Interviewer: The target is an mRNA interferase from Fusobacterium.

Target sequence: MVERGDIIIINFDPIKRHEQVGKRPVLVISNEKFYKIFKLAVILPITNNTKDFPFHVLLDNRTNIKGAILCEYLKTVDLEERKYNKVEELPEDLLEEVLEKVSLIFQ

Starting minibinder sequence: SLEEIRRILKQRSFSRLFVLALLSAESSDSDDEFLKALAKAMKKVAEALRRSGDEDTGEEVRAAEEAARLIEELIS

The two are predicted to dock like this:
Amino acid sequence: MVERGDIIIINFDPIKRHEQVGKRPVLVISNEKFYKIFKLAVILPITNNTKDFPFHVLLDNRTNIKGAILCEYLKTVDLEERKYNKVEELPEDLLEEVLEKVSLIFQ
Amino acid sequence: SLEEIRRILKQRSFSRLFVLALLSAESSDSDDEFLKALAKAMKKVAEALRRSGDEDTGEEVRAAEEAARLIEELIS
């Protein structure tokens, strides 16, 4: 079960040779009903590259995951096909900033 | 069908338009009300793109309209 604001680890490249796991931290911005009905989630990648770009939101000391949320690289993922686990929740003020930037990118 | 809707929602070119529609849909007490709001939001986004006159958005417009139609069929 996932909901908006969850930071999760998704395995994008299943281990076929028990090596090179594509585990990546992402922020869920879709709501719980979307997951419940479709088993899909809309996510934003989190990267260690913290260069200051207008559509990036920097994580701070309140999270264990470090780096920047890339609001311009949103993606829909199938959570029936992929293994994932919840790590933590994004603080509300950062989540509000993320949602504002996502809304601006489309306009 | 649900599978057809999932296929459309996973399309790479559809992601940004769909996200705006999803964010516009409000949580509700029932799954049907959520689906109605989502379909309505998808139609509004498709209409806005059509008004813009951008030639490159035709695929996204058709995908949004098809998804809205399929969602409405799911709840009727």

Designer: Every complex we discuss is a computed model, and every binding outcome is a prediction, not a measurement.

Interviewer: The first candidate changes the binder's D to K at position 29, in a loop, and L to Y at position 49, in helix 3. What happens?

Designer: It outperforms the starting design in silico and becomes the incumbent, so both substitutions carry forward. Like the aspartate, the new lysine only grazes target K33, while Y49 brushes target F106 where the leucine has no stable contact. Such faint contacts don't explain the gain or show which substitution matters.

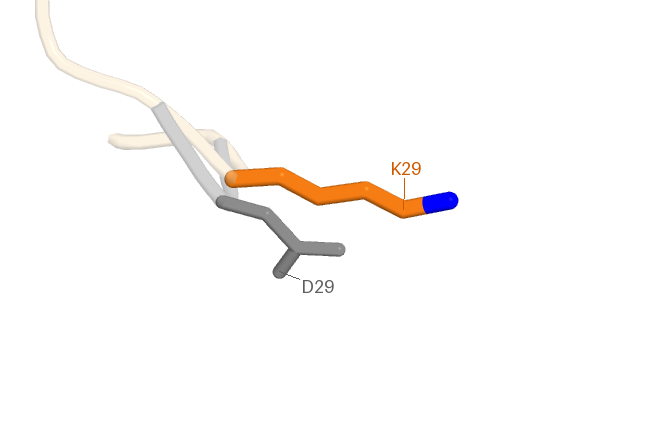
D to K at binder position 29, with the old side chain gray and the new one orange; target residues, blue in other close-ups, are too distant to appear. In every panel, a dashed line is a polar contact in that particular model; the description keeps to bonds found in a majority of the models.

Interviewer: What about S to A at position 30, in the same loop?

Designer: Predicted binding is greatly reduced. The serine only skims target K33, yet with alanine the binder has no reliable placement on the target. Perhaps the serine's hydroxyl helps shape the turn into helix 3, but that is an inference.

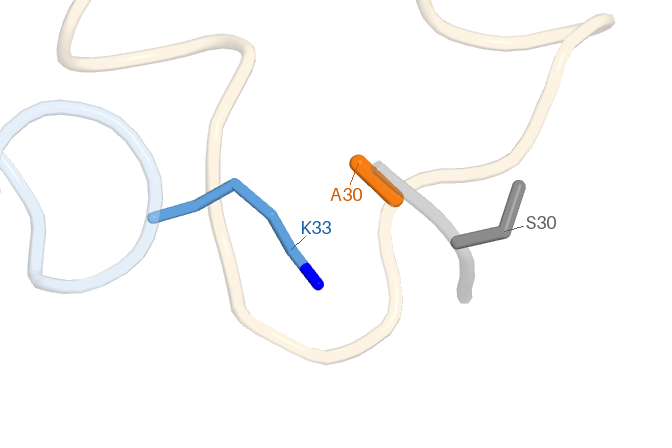
S to A at binder position 30, overlaid on the incumbent's pose, with target K33.

Interviewer: And L to A at position 35, in helix 3?

Designer: That is predicted to be very damaging. The leucine rests against target I37 and F38, whereas alanine hardly reaches I37. New contacts from binder D31 to target K36 and binder I71 to target F38 don't compensate. This hydrophobic patch seems to need more than a methyl group.

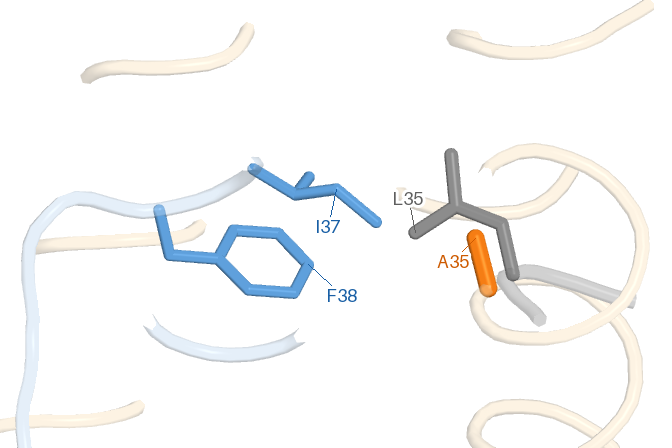
L to A at binder position 35, with target I37 and F38.

Interviewer: How does L to R at position 20, in helix 2, fare?

Designer: Predicted binding is improved, and R20 joins the incumbent. Both side chains lie against target F106 and Q107, but arginine adds a hydrogen bond to the F106 backbone. Its long stem probably preserves the packing while its polar tip does something leucine cannot.

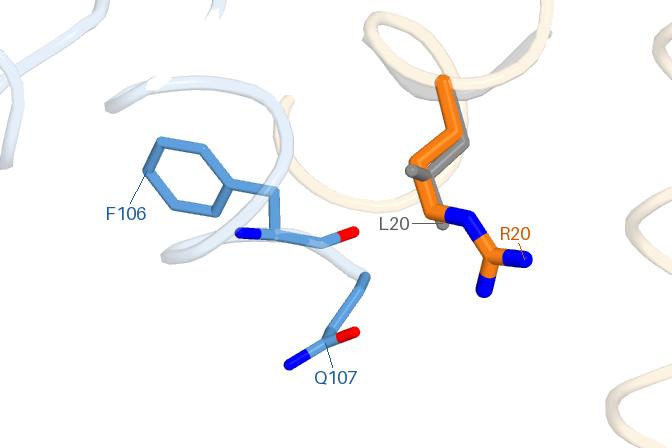
L to R at binder position 20, with target F106 and Q107.

Interviewer: Next come L to A at position 22, in helix 2, and D to E at position 31, in helix 3.

Designer: This candidate underperforms the incumbent in silico. Alanine gives up the leucine's contacts with target S30, F34 and V42. Glutamate keeps the aspartate's salt bridge to target K36 and its contact with I37, but loses the bridge to K33. Either the missing bulk or the longer acid could be responsible.

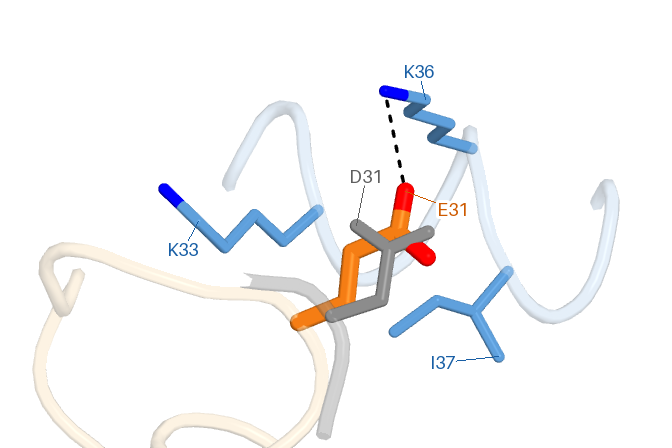
D to E at binder position 31, with target K33, K36 and I37.

Interviewer: What of V to F at position 19 with R to L at position 20, both in helix 2?

Designer: The pair is predicted to be harmful. Valine touches target L74 and F106, while phenylalanine spreads across I29, V42, L74 and V102. Leucine still meets target F106 but cannot hydrogen bond to its backbone. Undoing the earlier arginine substitution plausibly contributes, which leaves the phenylalanine's own effect uncertain.

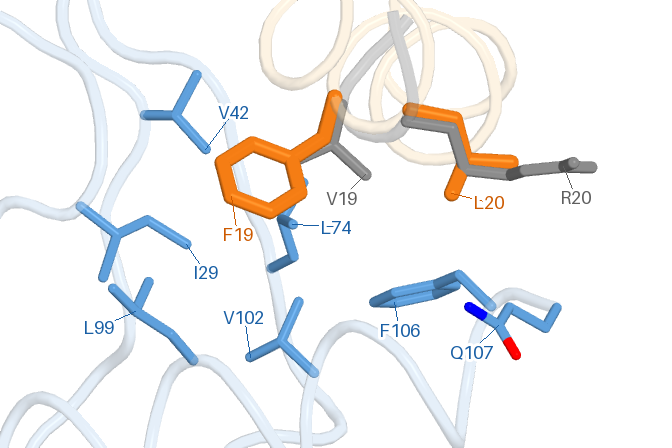
V to F at binder position 19 and R to L at position 20, with target residues including I29, V42, L74, V102 and F106.

Interviewer: Take R to Q at position 6, in helix 1, with D to A at position 31.

Designer: Predicted binding is sharply reduced. Glutamine retains the arginine's hydrogen bond to the target F38 backbone and its contact with L40, but not the salt bridges to D78 and E80. Alanine likewise drops the bridges to target K33 and K36. Charge pairing therefore looks important, though I can't divide the loss between the two sites.

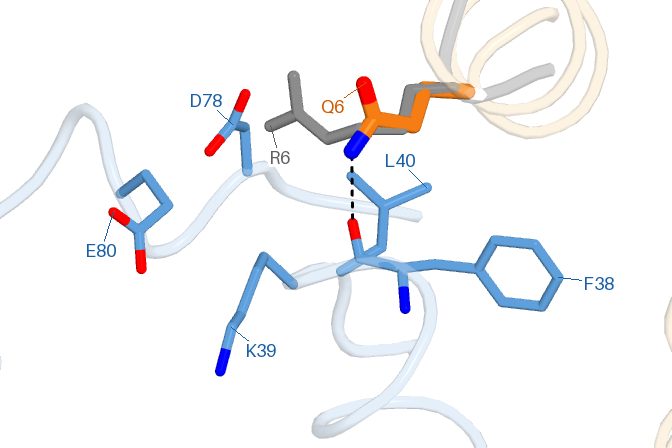
R to Q at binder position 6, with target F38, K39, L40, D78 and E80.

Interviewer: What does S to Q at position 15, in helix 2, do?

Designer: It is predicted to be tolerated, with no real gain, so the incumbent stays. Serine lightly touches target T76, and the longer glutamine settles against L74. Meanwhile binder K10 loses its packing against target D78 and its salt bridge to E81, so the changes may cancel.

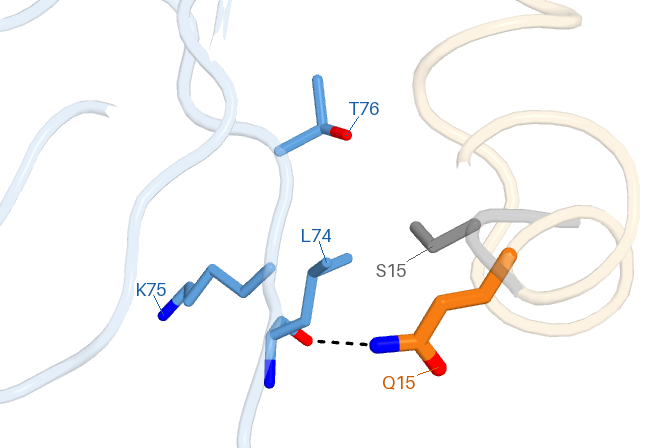
S to Q at binder position 15, with target L74, K75 and T76.

Interviewer: Back in the loop, how about S to W at position 30?

Designer: It underperforms severely in silico. In place of serine's marginal contact with target K33, there is no dependable bound arrangement to interpret. Since small alanine and bulky tryptophan both do this, I suspect the loop relies on serine for its shape, and that size alone isn't the issue.

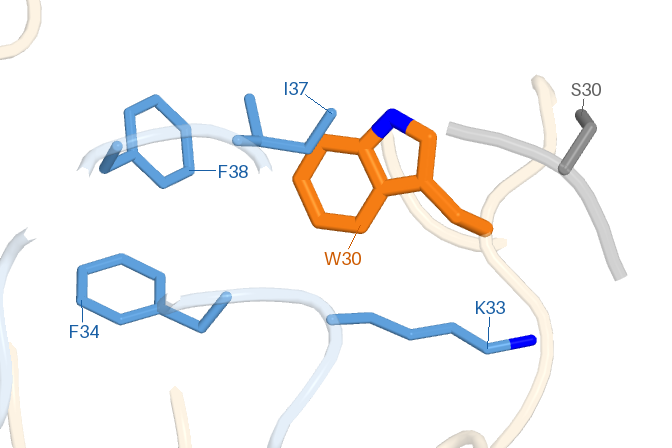
S to W at binder position 30, with target K33, F34, I37 and F38.

Interviewer: And S to T at position 15, together with L to A at position 38 in helix 3?

Designer: Together they are predicted to be very harmful. Threonine does more than serine, meeting target L74 and K75 and hydrogen bonding to T76. Alanine loses the leucine's light touch on target F38, and binder L9, F18 and V19 each lose some hydrophobic packing. L38 may help brace the binder's helices, but neither substitution is tested alone.

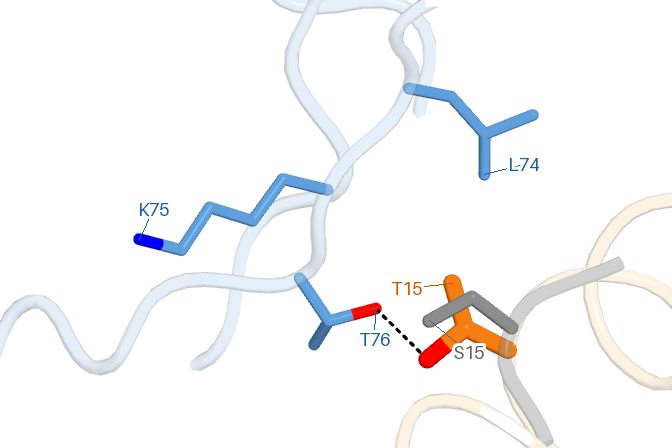
S to T at binder position 15, with target L74, K75 and T76.

Interviewer: Another candidate combines R to F at position 6 with S to Q at position 30.

Designer: Predicted binding is much reduced, and the model offers no trustworthy complex. Phenylalanine cannot reproduce the arginine's salt bridges to target D78 and E80. However, replacing the loop serine near target K33 has the same result with alanine or tryptophan alone, so phenylalanine need not be the cause.

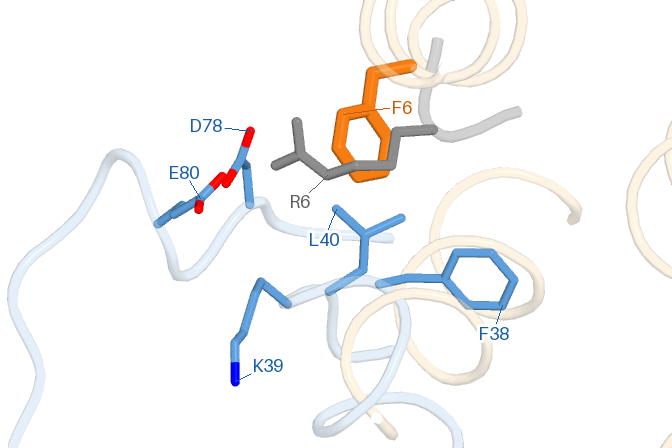
R to F at binder position 6, overlaid on the incumbent's pose, with target F38, K39, L40, D78 and E80.

Interviewer: What happens with S to R at position 15?

Designer: Predicted binding is essentially unchanged, and serine stays. Arginine trades the faint contact with target T76 for packing against L74 and a hydrogen bond to its backbone. An added hydrogen bond need not pay off, possibly because fixing a flexible side chain in place has a cost.

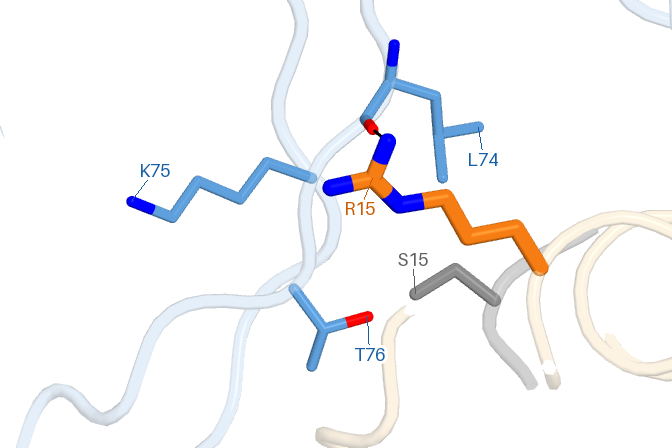
S to R at binder position 15, with target L74, K75 and T76.

Interviewer: How about S to N at position 15 with its helix neighbor, R to F at position 16?

Designer: That combination underperforms in silico. Asparagine leans on target L74 instead of grazing T76, and phenylalanine meets target F106, as the arginine does. Binder F34 also loses contact with target N31. Other polar residues are tolerated at position 15, which makes me suspect position 16, but the contacts don't settle it.

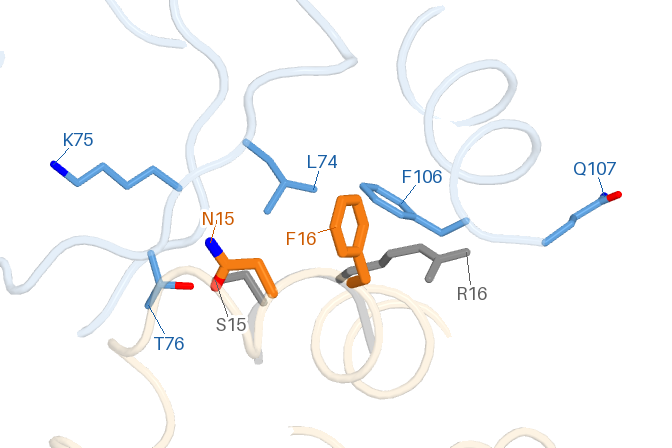
S to N at binder position 15 and R to F at position 16, with target L74, K75, T76, F106 and Q107.

Interviewer: Consider L to S at position 9, in helix 1, and F to T at position 18, in helix 2.

Designer: They are predicted to be highly damaging. The leucine covers target F34, F38 and L40, while serine reaches only L40. Threonine keeps the phenylalanine's contact with target F34 but loses V42. Binder R6 and K10 also slip off target L40. Smaller, polar side chains probably cover this greasy surface poorly, though their separate effects are unknown.

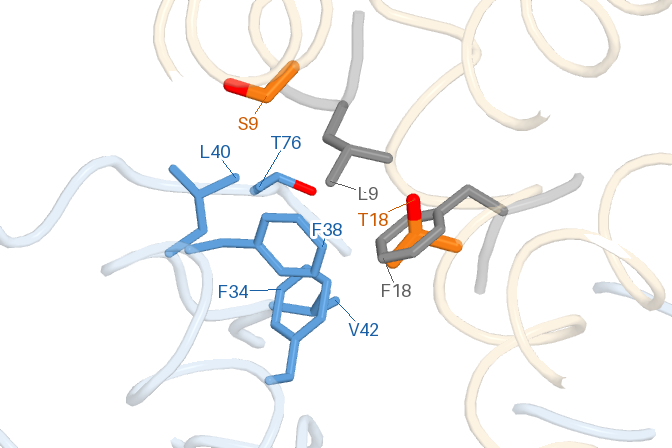
L to S at binder position 9 and F to T at position 18, with target F34, F38, L40, V42 and T76.

Interviewer: What about F to P at position 34, in the binder's helix 3?

Designer: It underperforms by a wide margin in silico. The phenylalanine nestles among target N31, K33, F34 and I37, and with proline no convincing binding mode emerges. Proline removes both the aromatic ring and a backbone hydrogen bond donor, so packing and helix shape may both suffer.

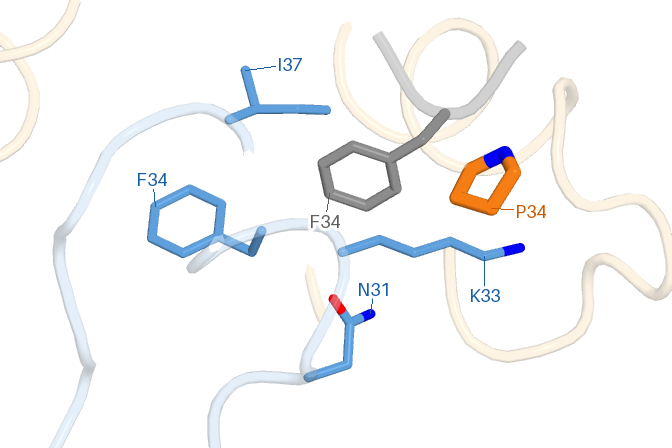
F to P at binder position 34, with target N31, K33, F34 and I37.

Interviewer: And K to L at position 10, in helix 1, with S to Q at position 15?

Designer: The pair is predicted to be harmless but no better, so the incumbent stands. Leucine forfeits the lysine's salt bridges to target D78 and E81, keeps its packing against L40 and D78, and adds T76 and V77. Glutamine again reaches target L74, now with a hydrogen bond to its backbone. Broader packing may offset the lost charge pairing.

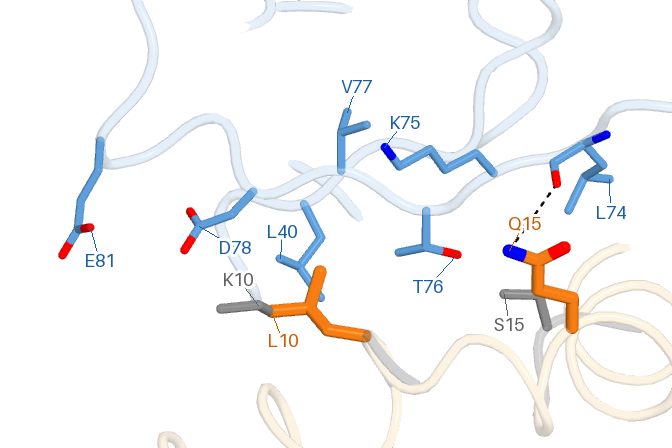
K to L at binder position 10 and S to Q at position 15, with target residues including L40, L74, T76, V77, D78 and E81.

Interviewer: What if K to L at position 10 comes with L to I at position 22?

Designer: That is predicted to be advantageous, and both substitutions enter the incumbent. L10 again exchanges salt bridges for a footprint across target L40, T76, V77 and D78. Isoleucine keeps target F34 but releases S30 and V42. Elsewhere, binder R16 hydrogen bonds to the target E72 backbone and binder L23 engages target R4 and I29, while binder F18 loses its packing. Helix 2 may be settling differently, but isoleucine is never tested alone, so the gain belongs to the pair.

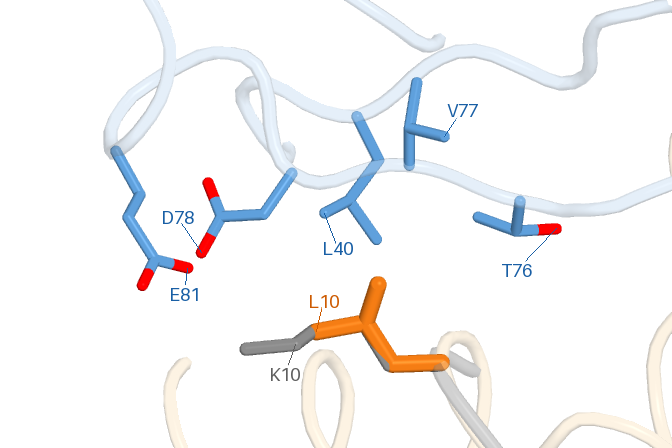
K to L at binder position 10, with target L40, T76, V77, D78 and E81.

Interviewer: Which design is best overall?

Designer: That one, carrying L10, R20, I22, K29 and Y49. It far outperforms the starting design in silico, and its interface is confidently predicted.

Final sequence: SLEEIRRILLQRSFSRLFVRAILSAESSKSDDEFLKALAKAMKKVAEAYRRSGDEDTGEEVRAAEEAARLIEELIS

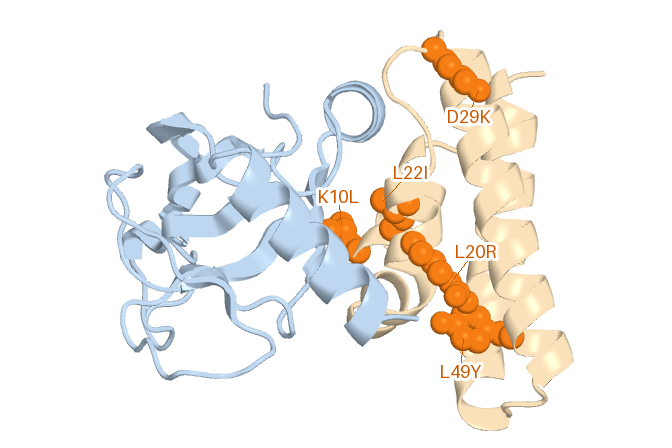
The whole final complex, with the target pale blue, the binder pale orange and side chains that differ from the start as orange spheres.

Interviewer: So what does this target want from a binder?

Designer: The predictions favor substantial hydrophobic side chains over target F34, I37, F38 and L40. Binder L35 and F34 have the clearest individual support, and L2, I5, L9, L10, I22 and L38 complete that surface. Binder V19 covers another patch at target L74, V102 and F106.

They also favor complementary charges at the edges, with binder R6 facing target D78 and E80, and binder D31 facing target K33 and K36, although that evidence comes from paired substitutions. Arginine is preferred over leucine at binder position 20, even though the final model shows it only resting against target Q107. Position 15 accepts glutamine or arginine without benefit, and the charge at position 10 appears dispensable.

The predictions argue against replacing binder S30, putting proline at position 34, or trimming the large hydrophobic residues to small or polar ones. A residue that hardly meets the target can still matter greatly, and extra contacts alone don't ensure better predicted binding.